# Side-chain replacements in a nanobody against polynucleotide kinase

The starting design was a 119-residue nanobody directed at polynucleotide kinase from Pseudomonadota.

Target sequence: MTVVPCDLRLSPLNHTWVLDFDGTLVRHNGHKRGEDEWLPGALEFLRSIPEGDLVILLTAREETYRERTEAFIRAAGVRVDAVHFNVPMGERILINDTKPSGLTCAHAVAPTRDEGLEGLRIVIDP

Starting design: QVQLQESGGGLVQAGGSLRLSCAASGFTFRRSSLGWYRQAPGKEREFVAWIVSEAWISYADSVKGRFTISRDNAKNTVYLQMNSLKPEDTAVYYCARVTARDDDIERYWGQGTQVTVSS

Predicted complex (target, then binder):
């Protein structure tokens, strides 16, 4: 078994997705080799995101790769609402309070580099 | 103003099927997620099925494999196909939508449609 299942349990409210690019959605450093490649399950995941959700991409790619990167995403017909280039190489840390109802509003999922998102399952808890 | 109108309930024998519909208006349907709850006499309202997109669907364990939720964004309608019905499925079925109020989750309900499963 090469993929470990991961259940992400979410409320039915609209979500904000903050996504890594290299190693998470596309094969790591394809832009430096001149050929990007979507990882298994990445396009399916992106296409499944509801229209009411916000999709933010964070990438350590330098600005010189912006046009090529955005063209690659556009060619796949997937929606990304904002892209931040040149993000630092270190950890990405989400801090968000819990709602009075007890709803957890801070989640993190860390797939193995280049394994893709086929193991990610969205479970809606209404 | 937000409206959720259920239809398709009725009396059916055990093992039978029904299809419920929920017509929605007053909000941007294709950007919203919706679902179904049910309430049997003397019991609390319980979750049945929820749909965000065709890829993101949840079911209560008691209905998995028997019920199928779907949506038609062109008609602003959510459906619940109920197969292999059991007397335990007897309840008022409510269409539901969620939103945020005071930065927390709030549920909105339709008027409900009665489903009665006889043995």
């Amino acid at each position: 078994m090469t993929v470990v299942p991961c259940d992400l349990r979410l409320s039915p409210l609209n979500h904000t997705w903050v996504l890594d690019f290299d190693g998470t959605l596309v094969r790591h450093n394809g832009h430096k080799r001149g050929e990007d490649e979507w990882l298994p399950g990445a396009l399916e995941f992106l296409r499944s995101i509801p229209e009411g959700d916000l999709v933010i991409l964070l990438t350590a790619r330098e600005e010189t790769y912006r046009e090529r990167t955005e063209a690659f995403i556009r060619a796949a017909g997937v929606r990304v609402d904002a892209v931040h280039f040149n993000v630092p190489m270190g950890e990405r840390i989400l801090i968000n309070d819990t709602k009075p109802s007890g709803l957890t509003c801070a989640h993190a999922v860390a797939p193995t580099r280049d394994e893709g998102l086929e193991g990610l399952r969205i479970v809606i808890d209404p | 103003q937000v409206q959720l109108q259920e239809s398709g309930g009725g009396l059916v024998q055990a093992g039978g099927s029904l299809r419920l519909s929920c017509a929605a208006s007053g909000f941007t349907f294709r950007r919203s997620s919706l679902g179904w709850y049910r309430q049997a006499p003397g019991k609390e309202r319980e979750f049945v099925a929820w749909i965000v997109s065709e890829a993101w669907i949840s079911y209560a364990d008691s209905v998995k494999g028997r019920f199928t939720i779907s949506r038609d964004n062109a008609k602003n309608t959510v459906y619940l196909q109920m197969n292999s019905l059991k007397p335990e499925d007897t309840a008022v079925y409510y269409c539901a939508r969620v939103t945020a109020r005071d930065d927390d989750i709030e549920r909105y309900w339709g008027q409900g449609t009665q489903v009665t499963v006889s043995s």

All structures and outcomes here were computed, and experiments might show otherwise. Numbering is sequential along each chain and follows no antibody scheme.

The binder's CDR2 residues W50, V52 and W56 covered a largely nonpolar surface that included target P12, W17, P50, I122 and I124. In CDR1, R30 and R31 formed salt bridges with target E51, and S33 hydrogen-bonded to the backbone of target P12. In CDR3, V98 and I105 lay against target P12 and L13, while D103 and D104 met the target loop containing K99 and S101. Framework residues Y37 and F47 rested on target P126.

Each design was built on, and compared with, the best one so far, called the template.

## 1. R30K+I105Q

The replacements R30K+I105Q gave a design predicted to match the template. K30 preserved the salt bridge with target E51, while the polar Q105 still touched target L13 but left P12. Neither was kept.

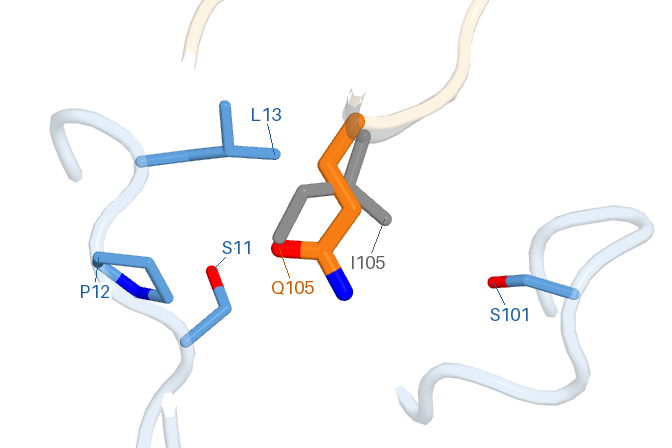
I105Q is shown with the old side chain in gray, the new one in orange, and target S11, P12, L13 and S101 in blue. Here and below, any dashes link polar atoms that lie close in one sampled model; the description keeps to bonds found in a majority of the models.

## 2. R107Y

For R107Y, the predicted outcome was a gain of affinity. Arginine had hydrogen-bonded to the backbone of target P126, whereas tyrosine only grazed target P12 and P126. These sparse contacts did not explain the gain. The design became the template.

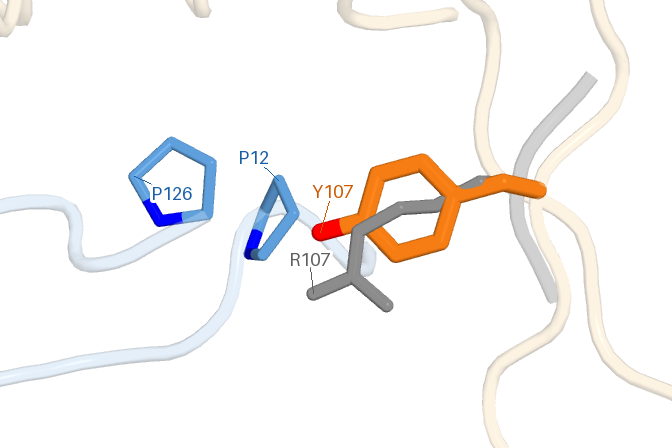
R107Y is shown beside target P12 and P126.

## 3. V98L

Against the template, the V98L variant lost on predicted affinity. Leucine met target P12 and L13 as valine had, but contacts shifted elsewhere, and binder R31 lost a backbone hydrogen bond to target N14. The larger side chain may have altered how the binder sat. Valine stayed.

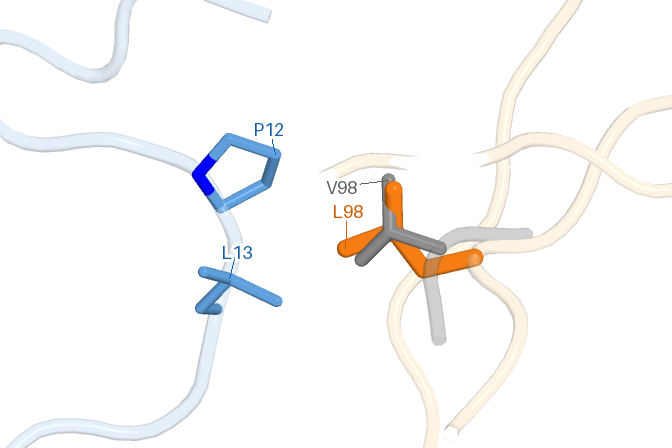
V98L is shown with target P12 and L13.

## 4. R30K+V98I

Modelled in complex with the target, the R30K+V98I variant seemed a weaker binder. Both positions kept their partners, but binder I105 lost contact with target P12. Crowding by the extra carbon at 98 was a plausible cause, although the pairing prevented a firm assignment. Both replacements were dropped.

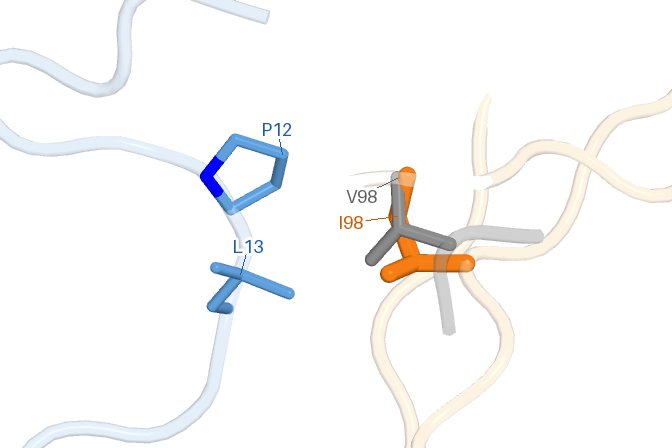
V98I appears next to target P12 and L13.

## 5. V52R+V98I

The pair V52R+V98I was predicted to perform about as well as the template. R52 retained contact with target P50 and I124, adding hydrogen bonds to target N14 and H15 and a salt bridge with target D53. Binder I105 again left target P12. The new polar bonds may have offset a cost of I98. The template was unchanged.

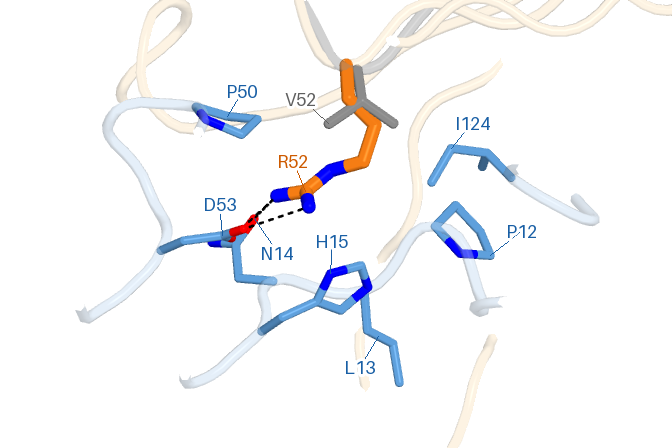
V52R is shown among target N14, H15, P50, D53 and I124.

## 6. S33I+V52W

For S33I+V52W, the prediction was a large loss of affinity. The binder could not be placed reliably, and the design was discarded. Compact side chains had met the target's P12 backbone and its P50 and I124, so one or both bulkier residues probably lacked room.

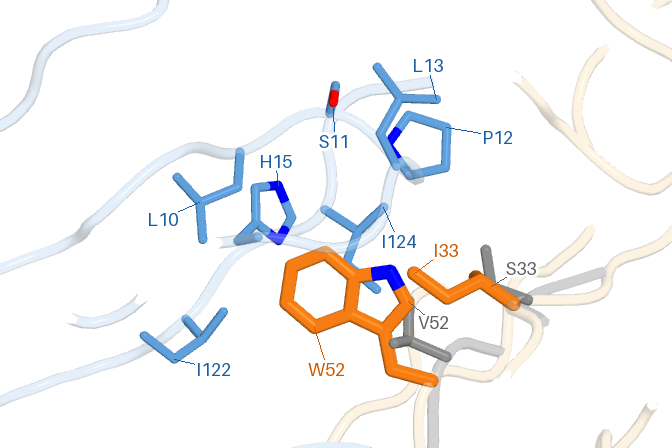
S33I+V52W is shown near target P12, L13, H15 and I124.

## 7. W50Y+D103E

Against the template, W50Y+D103E lost on computed affinity and was set aside. E103 kept the backbone hydrogen bond to target K99. Tryptophan at 50 had spanned target P12 and P126, but tyrosine reached only P12. The smaller ring was the likelier cause, though it was not tested alone.

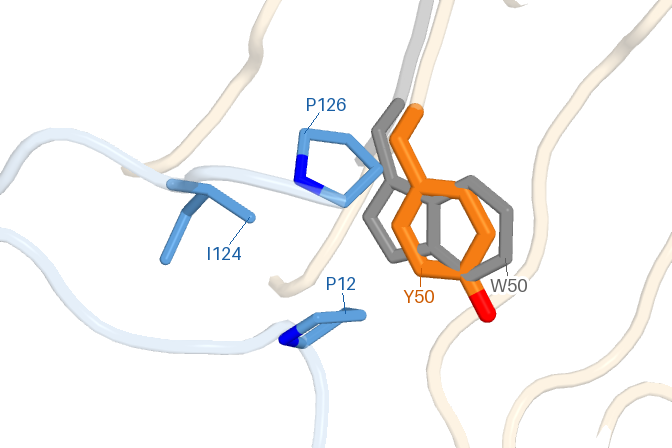
W50Y appears with target P12, I124 and P126.

## 8. R30N

In the modelled complex, the R30N variant seemed about as strong a binder as the template. A hydrogen bond to target E51 took the place of the salt bridge, suggesting that a positive charge was dispensable here. Arginine remained.

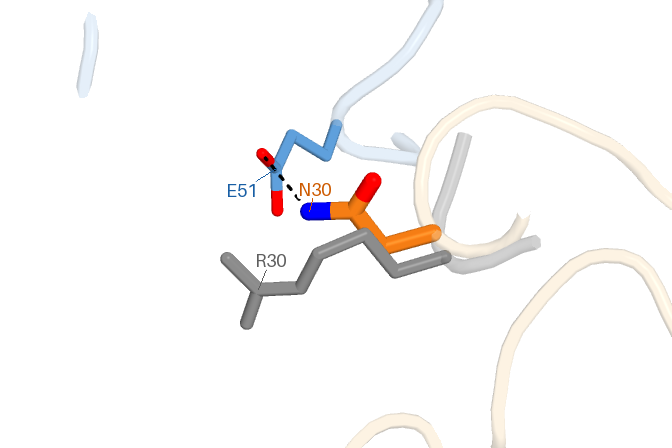
R30N is shown beside target E51.

## 9. S33W+V98W

The pair S33W+V98W was predicted to underperform the template by a wide margin. No dependable binding arrangement emerged, and neither replacement was kept. Both original residues had touched target P12, where two indole rings probably could not fit.

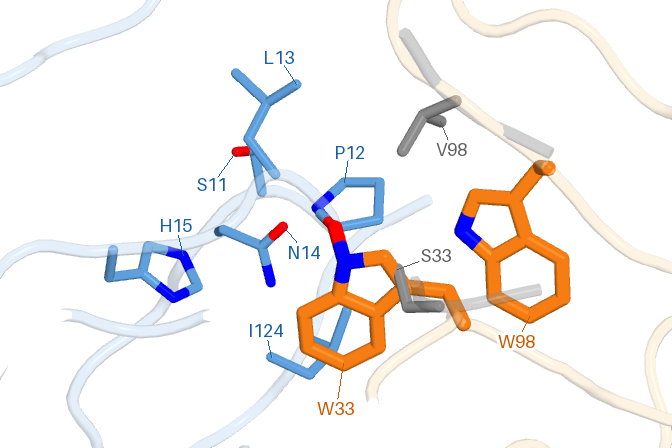
S33W+V98W is shown near target P12, L13, N14 and H15.

## 10. S53Y+I105V

For S53Y+I105V, the predicted outcome was a steep fall in affinity. In the template, S53 hydrogen-bonded to the backbone of target S48, and I105 covered target P12 and L13. The new complex was too uncertain to distinguish crowding at 53 from reduced packing at 105. The pair was discarded.

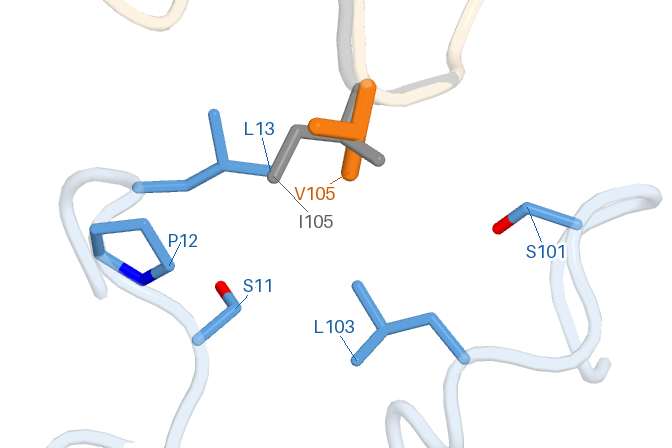
I105V appears with target P12, L13, S101 and L103.

## 11. V52E+I105Y

Against the template, V52E+I105Y roughly tied on predicted affinity. E52 exchanged target P50 for P12, kept I124, and brought a negative charge close to target D53. Y105 still covered target P12 and L13. Either both were tolerated or their effects cancelled, and neither was carried forward.

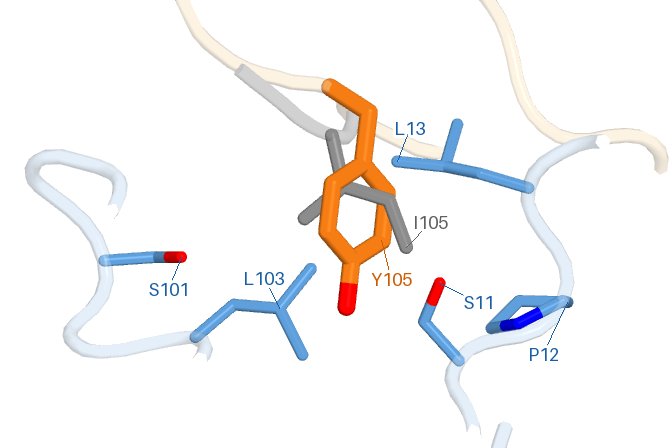
I105Y is shown among target P12, L13, S101 and L103.

## 12. W56T

Modelled with the target, the W56T variant appeared to bind more weakly. Tryptophan had lain across target W17, S48, I49, P50, I122 and I124 and hydrogen-bonded to S48. Threonine reached only I122 and I124, so the loss probably reflected reduced coverage, the missing bond, or both. It was not adopted.

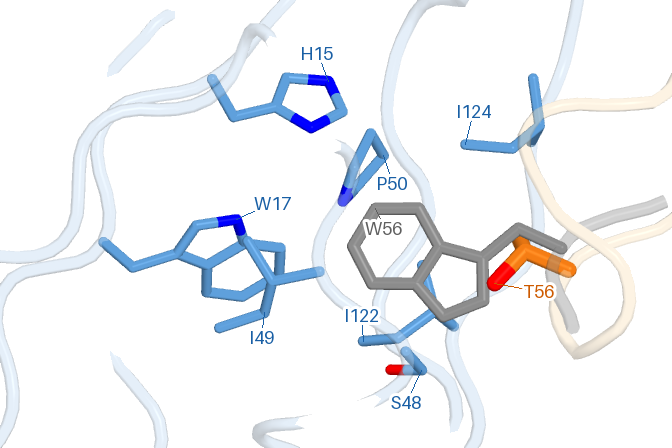
W56T is shown with target W17, S48, I49, P50, I122 and I124.

## 13. S33F

The replacement S33F was predicted to leave the design far behind the template. The binder had no reliable placement, and serine was retained. This single change showed that a bulky residue at 33 could suffice for such a loss, presumably because the serine hydroxyl sat close against the backbone of target P12.

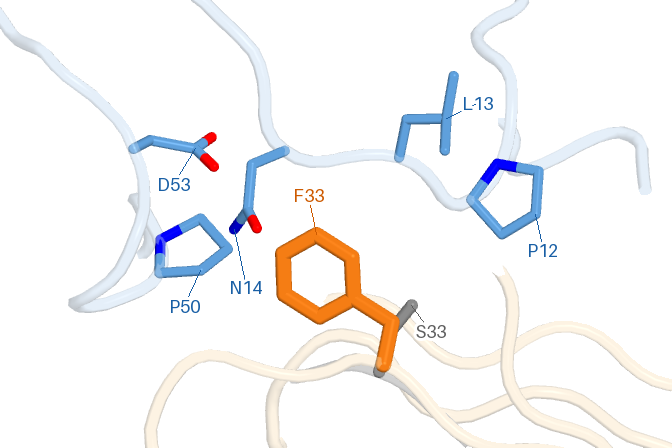
S33F appears near target P12, L13, N14, P50 and D53.

## 14. D103Y+D104P

For D103Y+D104P, the computed outcome was a loss of affinity. Y103 spread over target S11, L13, K99, S101 and L103 but lacked the backbone hydrogen bond to K99. P104 made no lasting contact, forfeiting the hydrogen bonds to the backbone and side chain of target S101. The added packing apparently could not repay these losses, and both aspartates stayed.

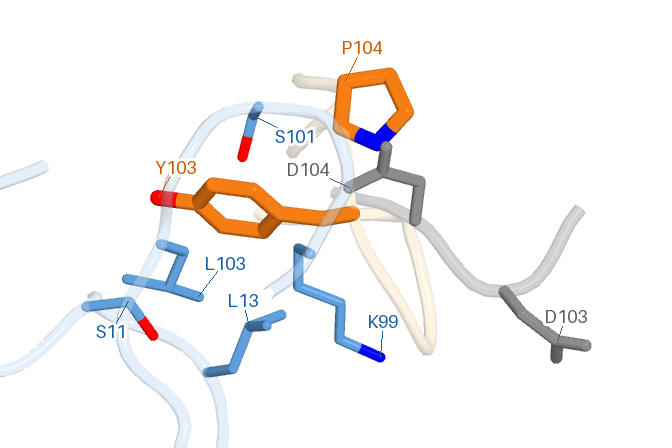
D103Y+D104P is shown near target L13, K99 and S101, with the old binder superimposed on the new pose.

## 15. R31I+V98A

Against the template, the R31I+V98A variant won on predicted affinity. I31 kept the backbone hydrogen bond to target N14 and the packing against target E51 and G52. A98 touched target P12 but no longer L13, while binder I105 gained target L103. This comparison alone could credit neither replacement. Both entered the template.

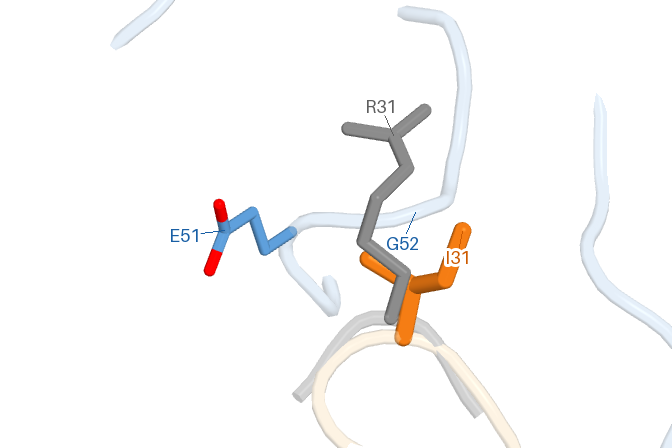
R31I is shown beside target E51 and G52.

## 16. I31R

The I31R variant, modelled on the target, seemed a weaker binder. Because A98 remained, this reversal isolated a preference for isoleucine, even though arginine added a hydrogen bond to the backbone of target E51. A compact nonpolar group may have cost less to immobilize and strip of water than a long charged one. I31 stayed.

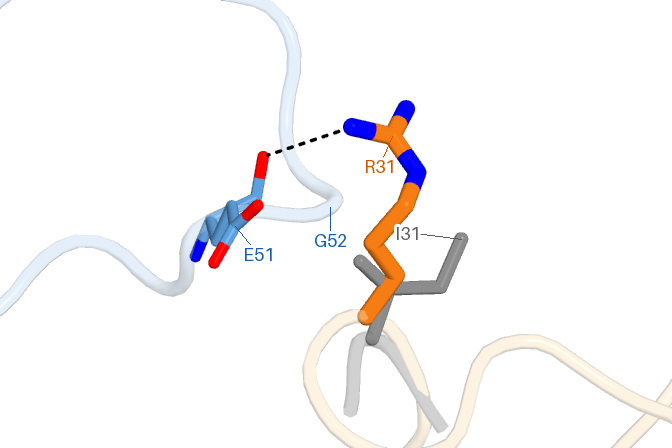
I31R appears with target E51 and G52.

## 17. V52T

The replacement V52T gave a design predicted to underperform the template. Threonine resembles valine in shape but carries a hydroxyl in place of a methyl. It kept target I124 and lost P50, apparently giving up nonpolar contact without forming a compensating bond. Valine was retained.

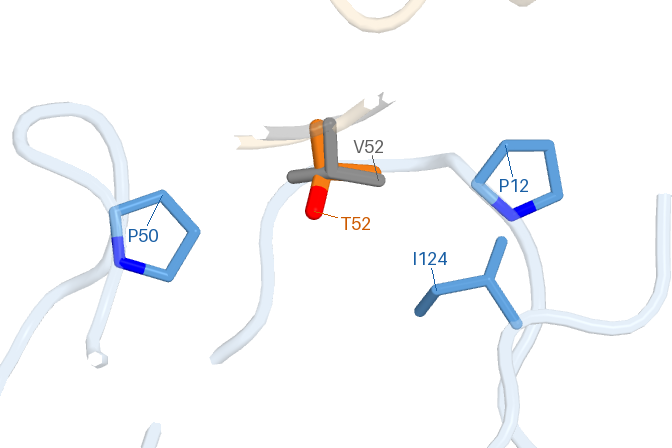
V52T is shown with target P12, P50 and I124.

## 18. S53N+W56R

For S53N+W56R, the predicted outcome was a gain of affinity. Serine had only brushed target S48 in this template, whereas N53 hydrogen-bonded to its backbone. R56 gave up target W17 and P50 but kept I122 and I124 and, unlike threonine, a hydrogen bond to S48. Holding S48 from two positions may have helped, though neither replacement was tested alone. Both were kept.

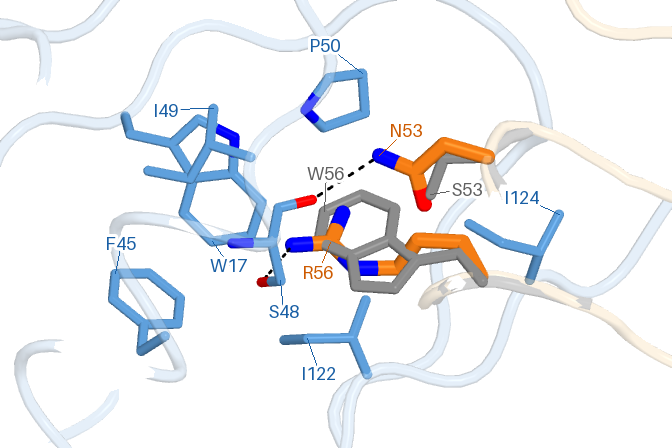
S53N+W56R is shown among target W17, S48, P50, I122 and I124.

## What the target wants from a binder

Design 18 was the best overall. It carried R31I+S53N+W56R+V98A+R107Y and was predicted to bind far better than the starting design, with a confidently modelled interface.

Final design: QVQLQESGGGLVQAGGSLRLSCAASGFTFRISSLGWYRQAPGKEREFVAWIVNEARISYADSVKGRFTISRDNAKNTVYLQMNSLKPEDTAVYYCARATARDDDIEYYWGQGTQVTVSS

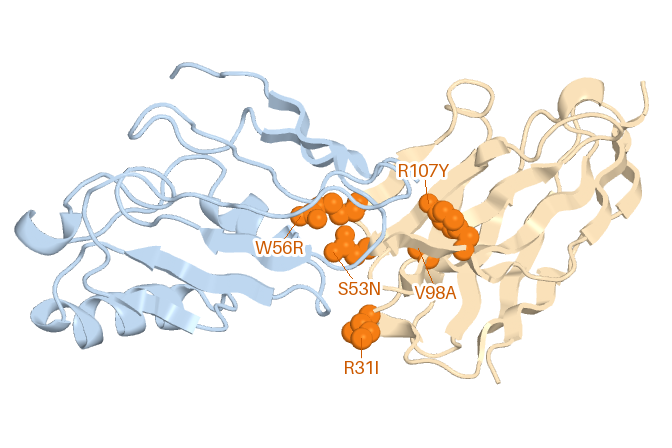
The final complex is shown with the target in pale blue, the binder in pale orange, and side chains that differ from the start as orange spheres.

The predictions favored nonpolar cover for target P12, L13, P50, I124 and P126, supplied by binder W50, V52 and I105, with a small residue at 98. Around this surface they favored hydrogen bonds from binder S33 to target P12, from D104 to target S101, and from N53 and R56 together to target S48. Isoleucine at binder position 31 and tyrosine at 107 were each preferred to arginine, whereas position 30 tolerated a neutral polar residue.

The clearest thing to avoid was bulk at binder position 33. The predictions also disfavored enlarging residue 98, placing threonine at 52 or 56, and the pairs S53Y+I105V, W50Y+D103E and D103Y+D104P.